Side-chain replacements in a helical minibinder against a phasin

The site on this target, a TIGR01841 family phasin from Pseudomonadota, posed a problem of mixed chemistry. Its helices presented aliphatic and aromatic side chains interspersed with hydroxyls, amides and charges. A binder had to cover the oily groups without leaving polar ones buried and unpaired.

Target sequence: MAPKAKSHSTNGADTVESALYSGAEAVKDGFEKAIKGYDQMVAFGKDTAEAMIKSANAAGKGFETINSEVFSYTRKSIEESVVATKAIMGSKSVDQAIQLQSEYSKSAFETYVDELAKFQDMALAITKSAATPLQARVSAFVEMVRTH

Starting binder, 93 residues: LIELIRAQLSAQEAALEVVREADREQRRLFRRVRRVADDDDGSFEEFFDVAFDAISSAIRSQAALFYILHYLFLLHIFLFIALLKERRDDSHS

Backbone model:
């Protein structure tokens, strides 16, 4: 019994086995916590990616609206230009032609200014629509940083 | 003078057709984007690819419209100058 082999064999085997189980459980617990933390980070990333898609979809729909308005303005501008050119061609004098050209230019400038104001309003509305999903993710990120 | 006005009218009609054709193309592209966005089997990757193509095409089209509008503006400046030149010639007594 005093022989090291027997005492170490009996109590040493239980102690070593208990220490190995305790160490294995600690590694398992740490591994499980790392997996859960990874899963939480993946979920946060998925939620953030979805918000980016929603923001991109809102920006895309708004961009489509702006794009359509630019085409509409351009088409209308050319159509009005054609009407004015035909009126100038049918004028009875050079003085009348100059007056018609001047009236067209004034009208075209006023339309341009009005269209700029419309574009400004549309751009603001689109920016707000695209920012809304992202604001929630900024708040979630700030909260995540604050809580670690 | 009349030849100048007719040339300008021809250029304006050609520009109008370019704009109309480009508008039809852009409407087709954005309809395709909406269809992909509504398709539940579509991945985020497919949606982004189709949307990116439509936006890239739209940006190139906007550049073309920008040049067309400036061309239209220059045509009217040139016509105005030609009319003033014609008035000078007609103002003799």
């Amino acid at each position: 019994m005093a022989p090291k082999a027997k005492s170490h064999s009996t109590n040493g085997a239980d102690t070593v086995e208990s220490a190995l189980y305790s160490g294995a459980e600690a590694v398992k617990d740490g591994f499980e916590k790392a997996i859960k933390g990874y899963d939480q980070m993946v979920a946060f990333g998925k939620d953030t990616a979805e918000a980016m898609i929603k923001s991109a979809n809102a920006a895309g729909k708004g961009f489509e609206t702006i794009n359509s308005e630019v085409f509409s303005y351009t088409r209308k501008s050319i159509e009005e230009s054609v009407v004015a050119t035909k009126a100038i061609m049918g004028s009875k004098s050079v003085d009348q032609a100059i007056q018609l050209q001047s009236e067209y230019s004034k009208s075209a400038f006023e339309t341009y200014v009005d269209e700029l104001a419309k574009f400004q309003d549309m751009a603001l509305a689109i920016t707000k629509s695209a920012a809304t999903p992202l604001q929630a993710r900024v708040s979630a990120f700030v909260e995540m940083v604050r809580t670690h | 003078l009349i030849e100048l006005i007719r040339a300008q009218l021809s250029a304006q009609e050609a520009a109008l057709e370019v704009v109309r054709e480009a508008d039809r193309e852009q409407r087709r592209l954005f309809r395709r984007v909406r269809r992909v966005a509504d398709d539940d089997d579509g991945s985020f990757e497919e949606f982004f690819d189709v949307a990116f193509d439509a936006i890239s095409s739209a940006i190139r089209s906007q550049a073309a419209l920008f040049y067309i509008l400036h061309y239209l503006f220059l045509l009217h400046i040139f016509l105005f100058i030609a009319l003033l030149k014609e008035r000078r010639d007609d103002s003799h007594s």

All structures and binding outcomes here came from computational prediction, and none was observed in an experiment. A script chose the replacements, all in the binder. Each variant was built on and compared with the template, the best design up to that point.

1. L65F/L69I had a neutral predicted effect, and the template was retained. Binder F65 lay against target V70, F71 and T74, as leucine had, and I69 kept target Y73 and T74. Exchanging one hydrophobic shape for another apparently offered little when the same surface stayed covered.

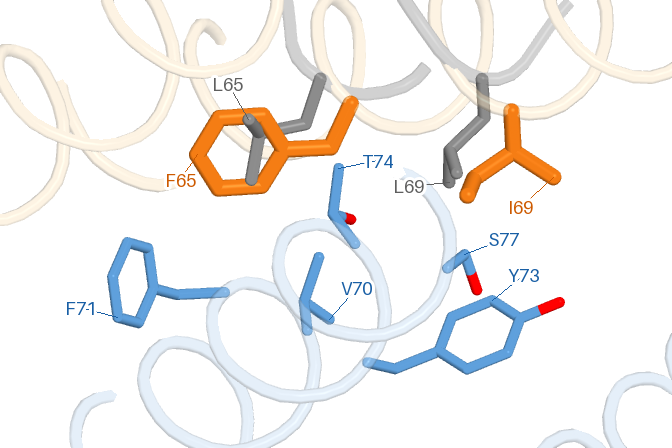
L65F/L69I near target V70, F71, Y73 and T74, with old side chains in gray, new ones in orange and target residues in blue. Throughout, dashed lines are the polar contacts of just the one model drawn; some don't hold up in repeat predictions, and the text doesn't count them.

2. For Q12E the predicted effect was positive, and this variant became the template. Like the glutamine, binder E12 hydrogen-bonded to target S81 and T85, while binder Q8 lost its bond to T85. A carboxylate can accept stronger hydrogen bonds from hydroxyls than an amide can, which may explain a gain made with the same partners.

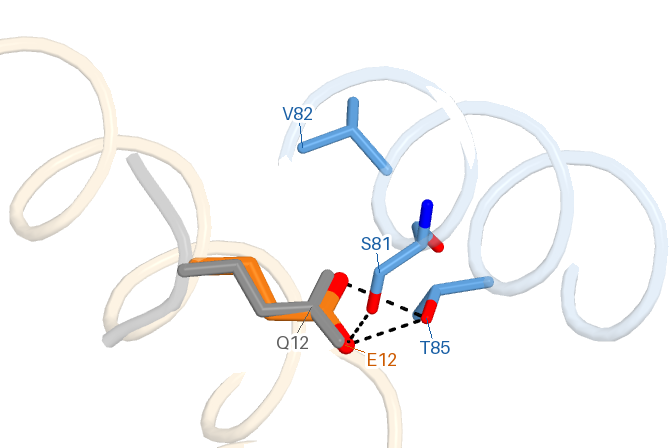
Q12E with target S81, V82 and T85.

3. F30H/I68V/H76N had a strongly negative predicted effect and was discarded. Binder H30 kept target E64 but lost the phenylalanine's contact with F63. The shorter N76 still hydrogen-bonded to target Q101, but no longer bonded to S81 or reached Y104. Position 68 only grazed target I78 in either form. The losses at binder positions 30 and 76 were the likelier causes, though neither was tested alone.

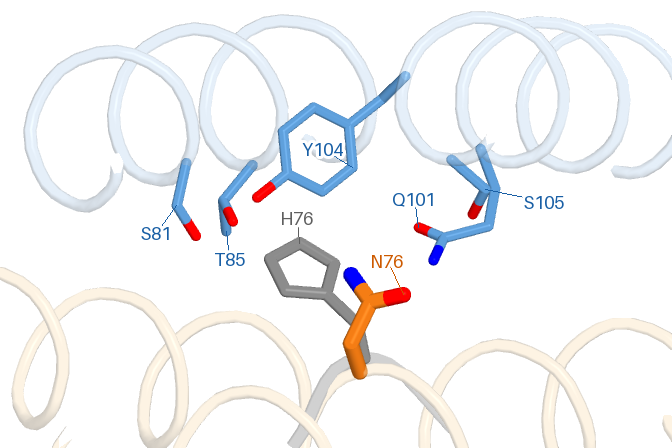
H76N with target S81, Q101 and Y104.

4. With Q62M/L69V, the predicted effect was positive, and both replacements were carried forward. Binder Q62 had hydrogen-bonded to target N67 and touched V70. Methionine gave up that bond but nestled among F63, I66, N67 and V70, a largely nonpolar patch suited to a flexible, oily chain. Binder V69 kept target Y73 and T74 and added Y112, and binder F66 now met target F119. Broader hydrophobic burial plausibly accounted for the pair's gain.

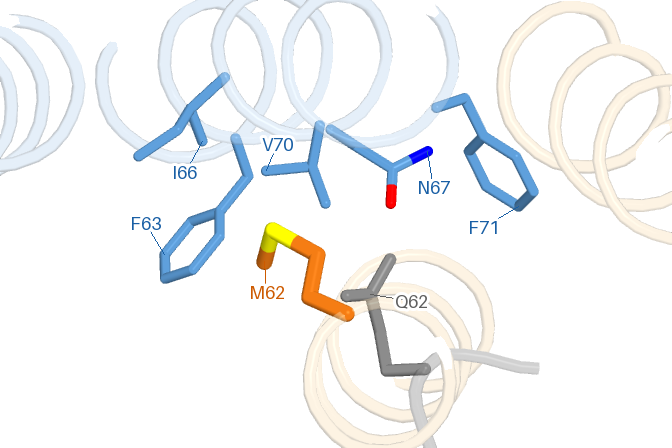
Q62M among target F63, I66, N67 and V70.

5. A15R/D90E made no appreciable predicted difference and was not kept. Binder position 15 merely brushed target I78, whether as alanine or arginine. The longer E90 rested against target V94, which aspartate had scarcely reached. Neither new side chain formed a salt bridge with the target, and both positions seemed peripheral.

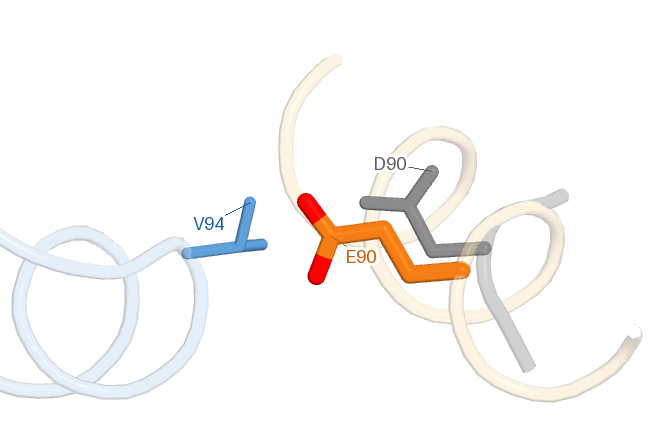
D90E beside target V94.

6. The predicted effect of F44L/A58E was negative, so the template stood. Binder F44 had covered target I53, whereas leucine found no stable partner. Binder position 58 shifted from target N67 to F63, and the contacts of binder I59 with target F63 and binder F66 with target F119 disappeared. Either the loss of the ring or a bulky acid crowding a hydrophobic patch could have been responsible.

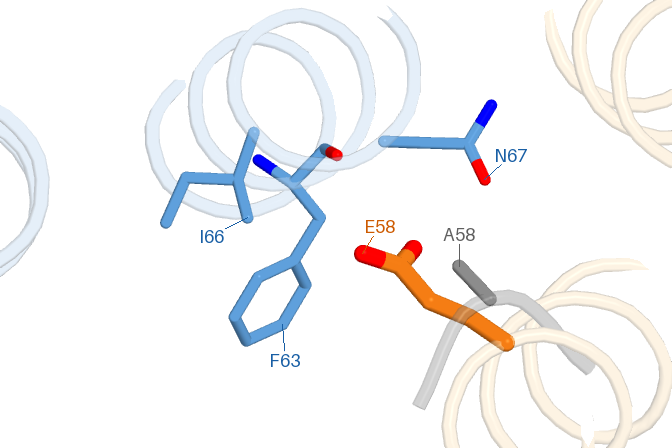
A58E near target F63, I66 and N67.

7. R20L/L65N/Y67E gave a positive predicted effect and became the template. Binder position 20 traded a salt bridge with target E79 for nonpolar contact with F71. Binder N65 let go of that same ring while staying against target V70 and T74, and position 67 had no lasting target contact before or after. Binder F47 also gained target A56 and N57. Leucine may have taken over the covering of F71, but no single replacement could be credited.

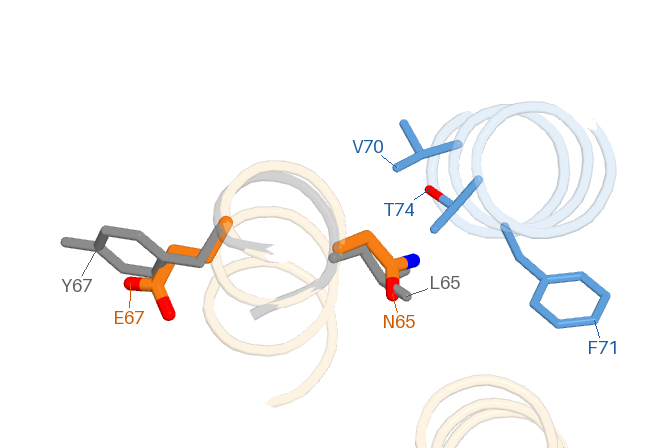
L65N/Y67E with target V70, F71 and T74.

8. For A58T/V69S, the predicted effect was negative, and both were dropped. Binder V69 had fitted against target Y73, T74 and Y112, whereas serine offered only a hydrogen bond to Y73. Binder T58 touched target F63 as well as N67, while binder M62 lost F63. The hydrogen bond probably could not repay the lost nonpolar contact, although threonine may also have crowded its neighbor.

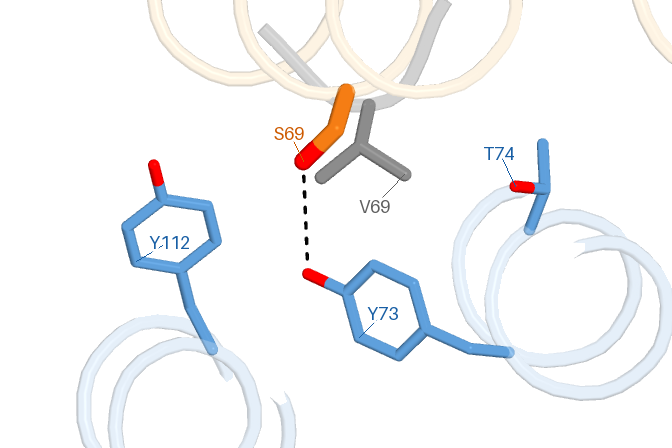
V69S with target Y73, T74 and Y112.

9. S61G/F80M was neutral in its predicted effect, leaving the template in place. Glycine removed the slight contact of binder S61 with target N67. Binder M80 reached target I98 and S102 in addition to Q101, which the phenylalanine had touched. The wider reach brought no net benefit, though glycine's low helix propensity could have masked one.

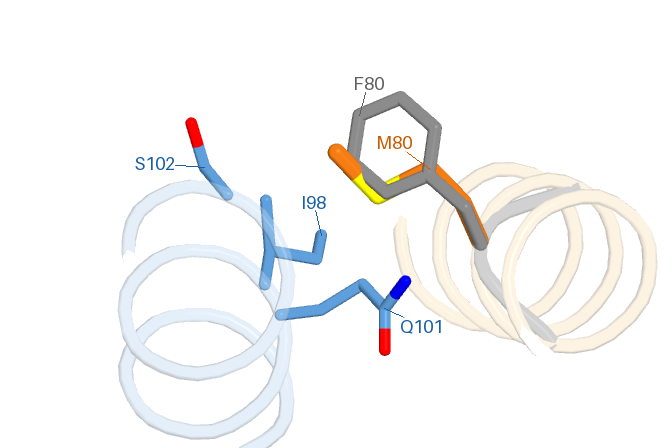
F80M with target I98, Q101 and S102.

10. L72D had essentially no predicted effect and was not adopted. Binder L72 had sat against target S77, I78 and S81. Aspartate lost S77, kept I78 and hydrogen-bonded to S81. Placing a charge in an interface usually carries a desolvation cost, which the hydroxyl partner may have offset here.

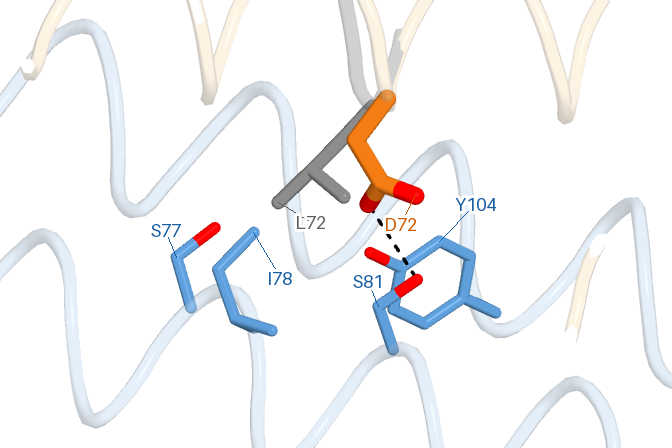
L72D with target S77, I78 and S81.

11. With A15P, the predicted effect was again neutral, and the template did not change. Proline pressed on target I78, which alanine had only skimmed, while binder V19 lost I78 and binder L20 lost target F71. Proline usually disrupts helices, and the contacts did not explain why it was tolerated in the binder's first helix.

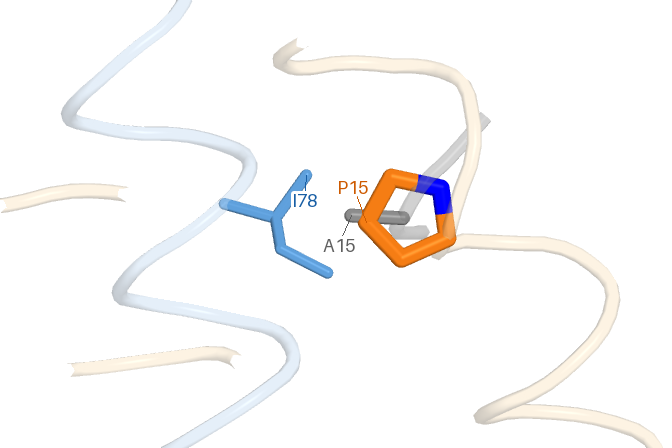
A15P beside target I78.

12. I59V produced a negligible predicted effect and was set aside. Both side chains lay against target F63, and no other contact changed. The smaller branched residue apparently covered the ring well enough.

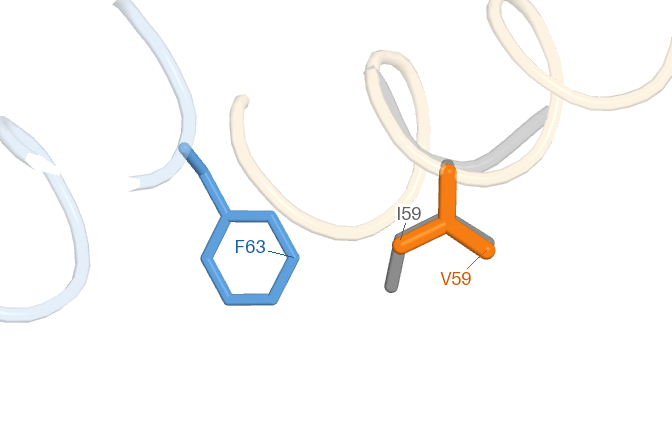
I59V beside target F63.

13. The predicted effect of R27Q/N65D/D90A was neutral, and the template was kept. Binder R27 lost its faint contacts with target S68 and F71, as did binder D90 with target V94. Binder D65 stayed against target V70 and T74, just as asparagine had. Having now held leucine, phenylalanine, asparagine and aspartate, position 65 appeared to be permissive.

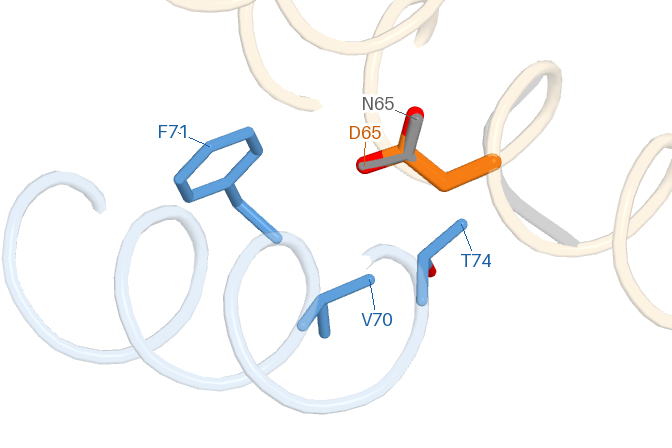
N65D with target V70, F71 and T74.

14. E12Q/M62Q/H70A had a strongly negative predicted effect and was rejected. Binder Q12 retained the hydrogen bonds to target S81 and T85, but without the charge. Binder Q62 regained its bond to target N67 at the expense of F63, I66 and V70. Alanine erased both the hydrogen bond and the close contact between binder H70 and target Y112. The result agreed with variants 2 and 4, but the histidine's share of the loss could not be separated.

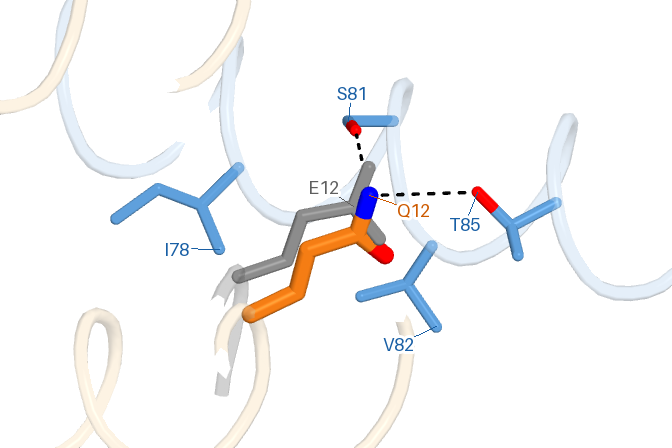
E12Q with target S81, V82 and T85.

15. For F80I, the predicted effect was neutral, and the template remained. Isoleucine kept target Q101 and added I98, much as methionine had. Binder position 80 seemed to accept hydrophobic side chains of quite different shapes.

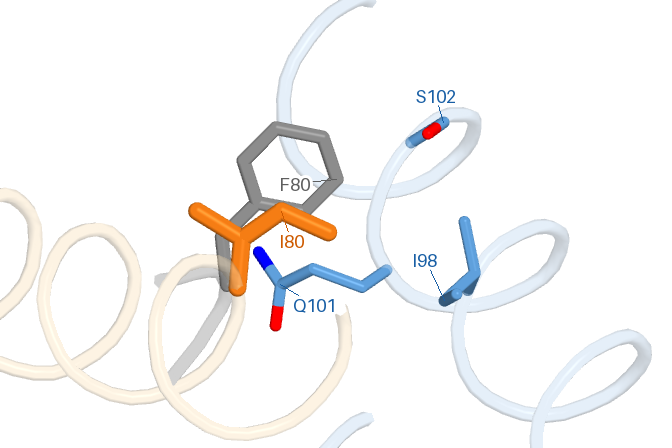
F80I with target I98, Q101 and S102.

The best design overall was variant 7, which carried Q12E/R20L/Q62M/L65N/Y67E/L69V. Its predicted binding was far better than that of the starting design, and its interface was modelled with confidence.

Final binder: LIELIRAQLSAEEAALEVVLEADREQRRLFRRVRRVADDDDGSFEEFFDVAFDAISSAIRSMAANFEIVHYLFLLHIFLFIALLKERRDDSHS

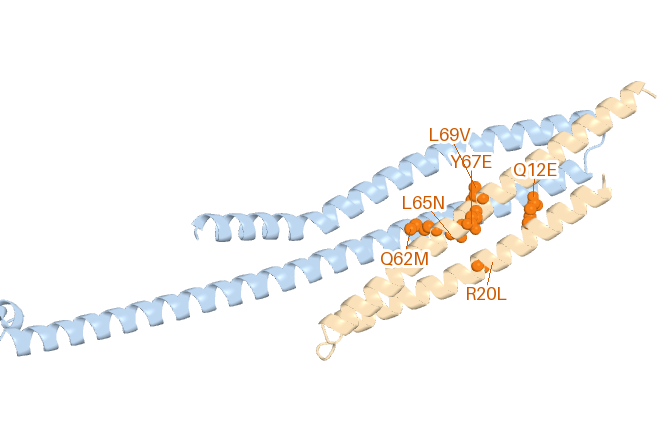
The final complex, with the target in pale blue, the binder in pale orange and side chains that differ from the start as orange spheres.

For this target, the predictions favored broad hydrophobic coverage with well-placed hydrogen bonds. The preferred binder had methionine at 62 against target F63, I66 and V70, a nonpolar residue such as valine at 69 against target Y73 and Y112, and phenylalanines at 30 and 44 against target F63 and I53, respectively. Its polar anchors were glutamate at 12 for target S81 and T85, histidine at 76 for target S81 and Q101, and histidine at 70 for target Y112. Of these preferences, only the glutamate was tested alone. Binder F66 and F73 against target Y112, and the salt bridges from binder R34 and R87 to target E64 and D95, were also part of the final interface but were never varied.

Binder positions 15, 65, 72 and 90 tolerated varied chemistry, while 59 and 80 accepted other hydrophobic residues. The predictions argued against combinations that enlarged the alanine at 58, removed the rings at 30, 44, 70 or 76, or traded nonpolar contact at 62 or 69 for a hydrogen bond.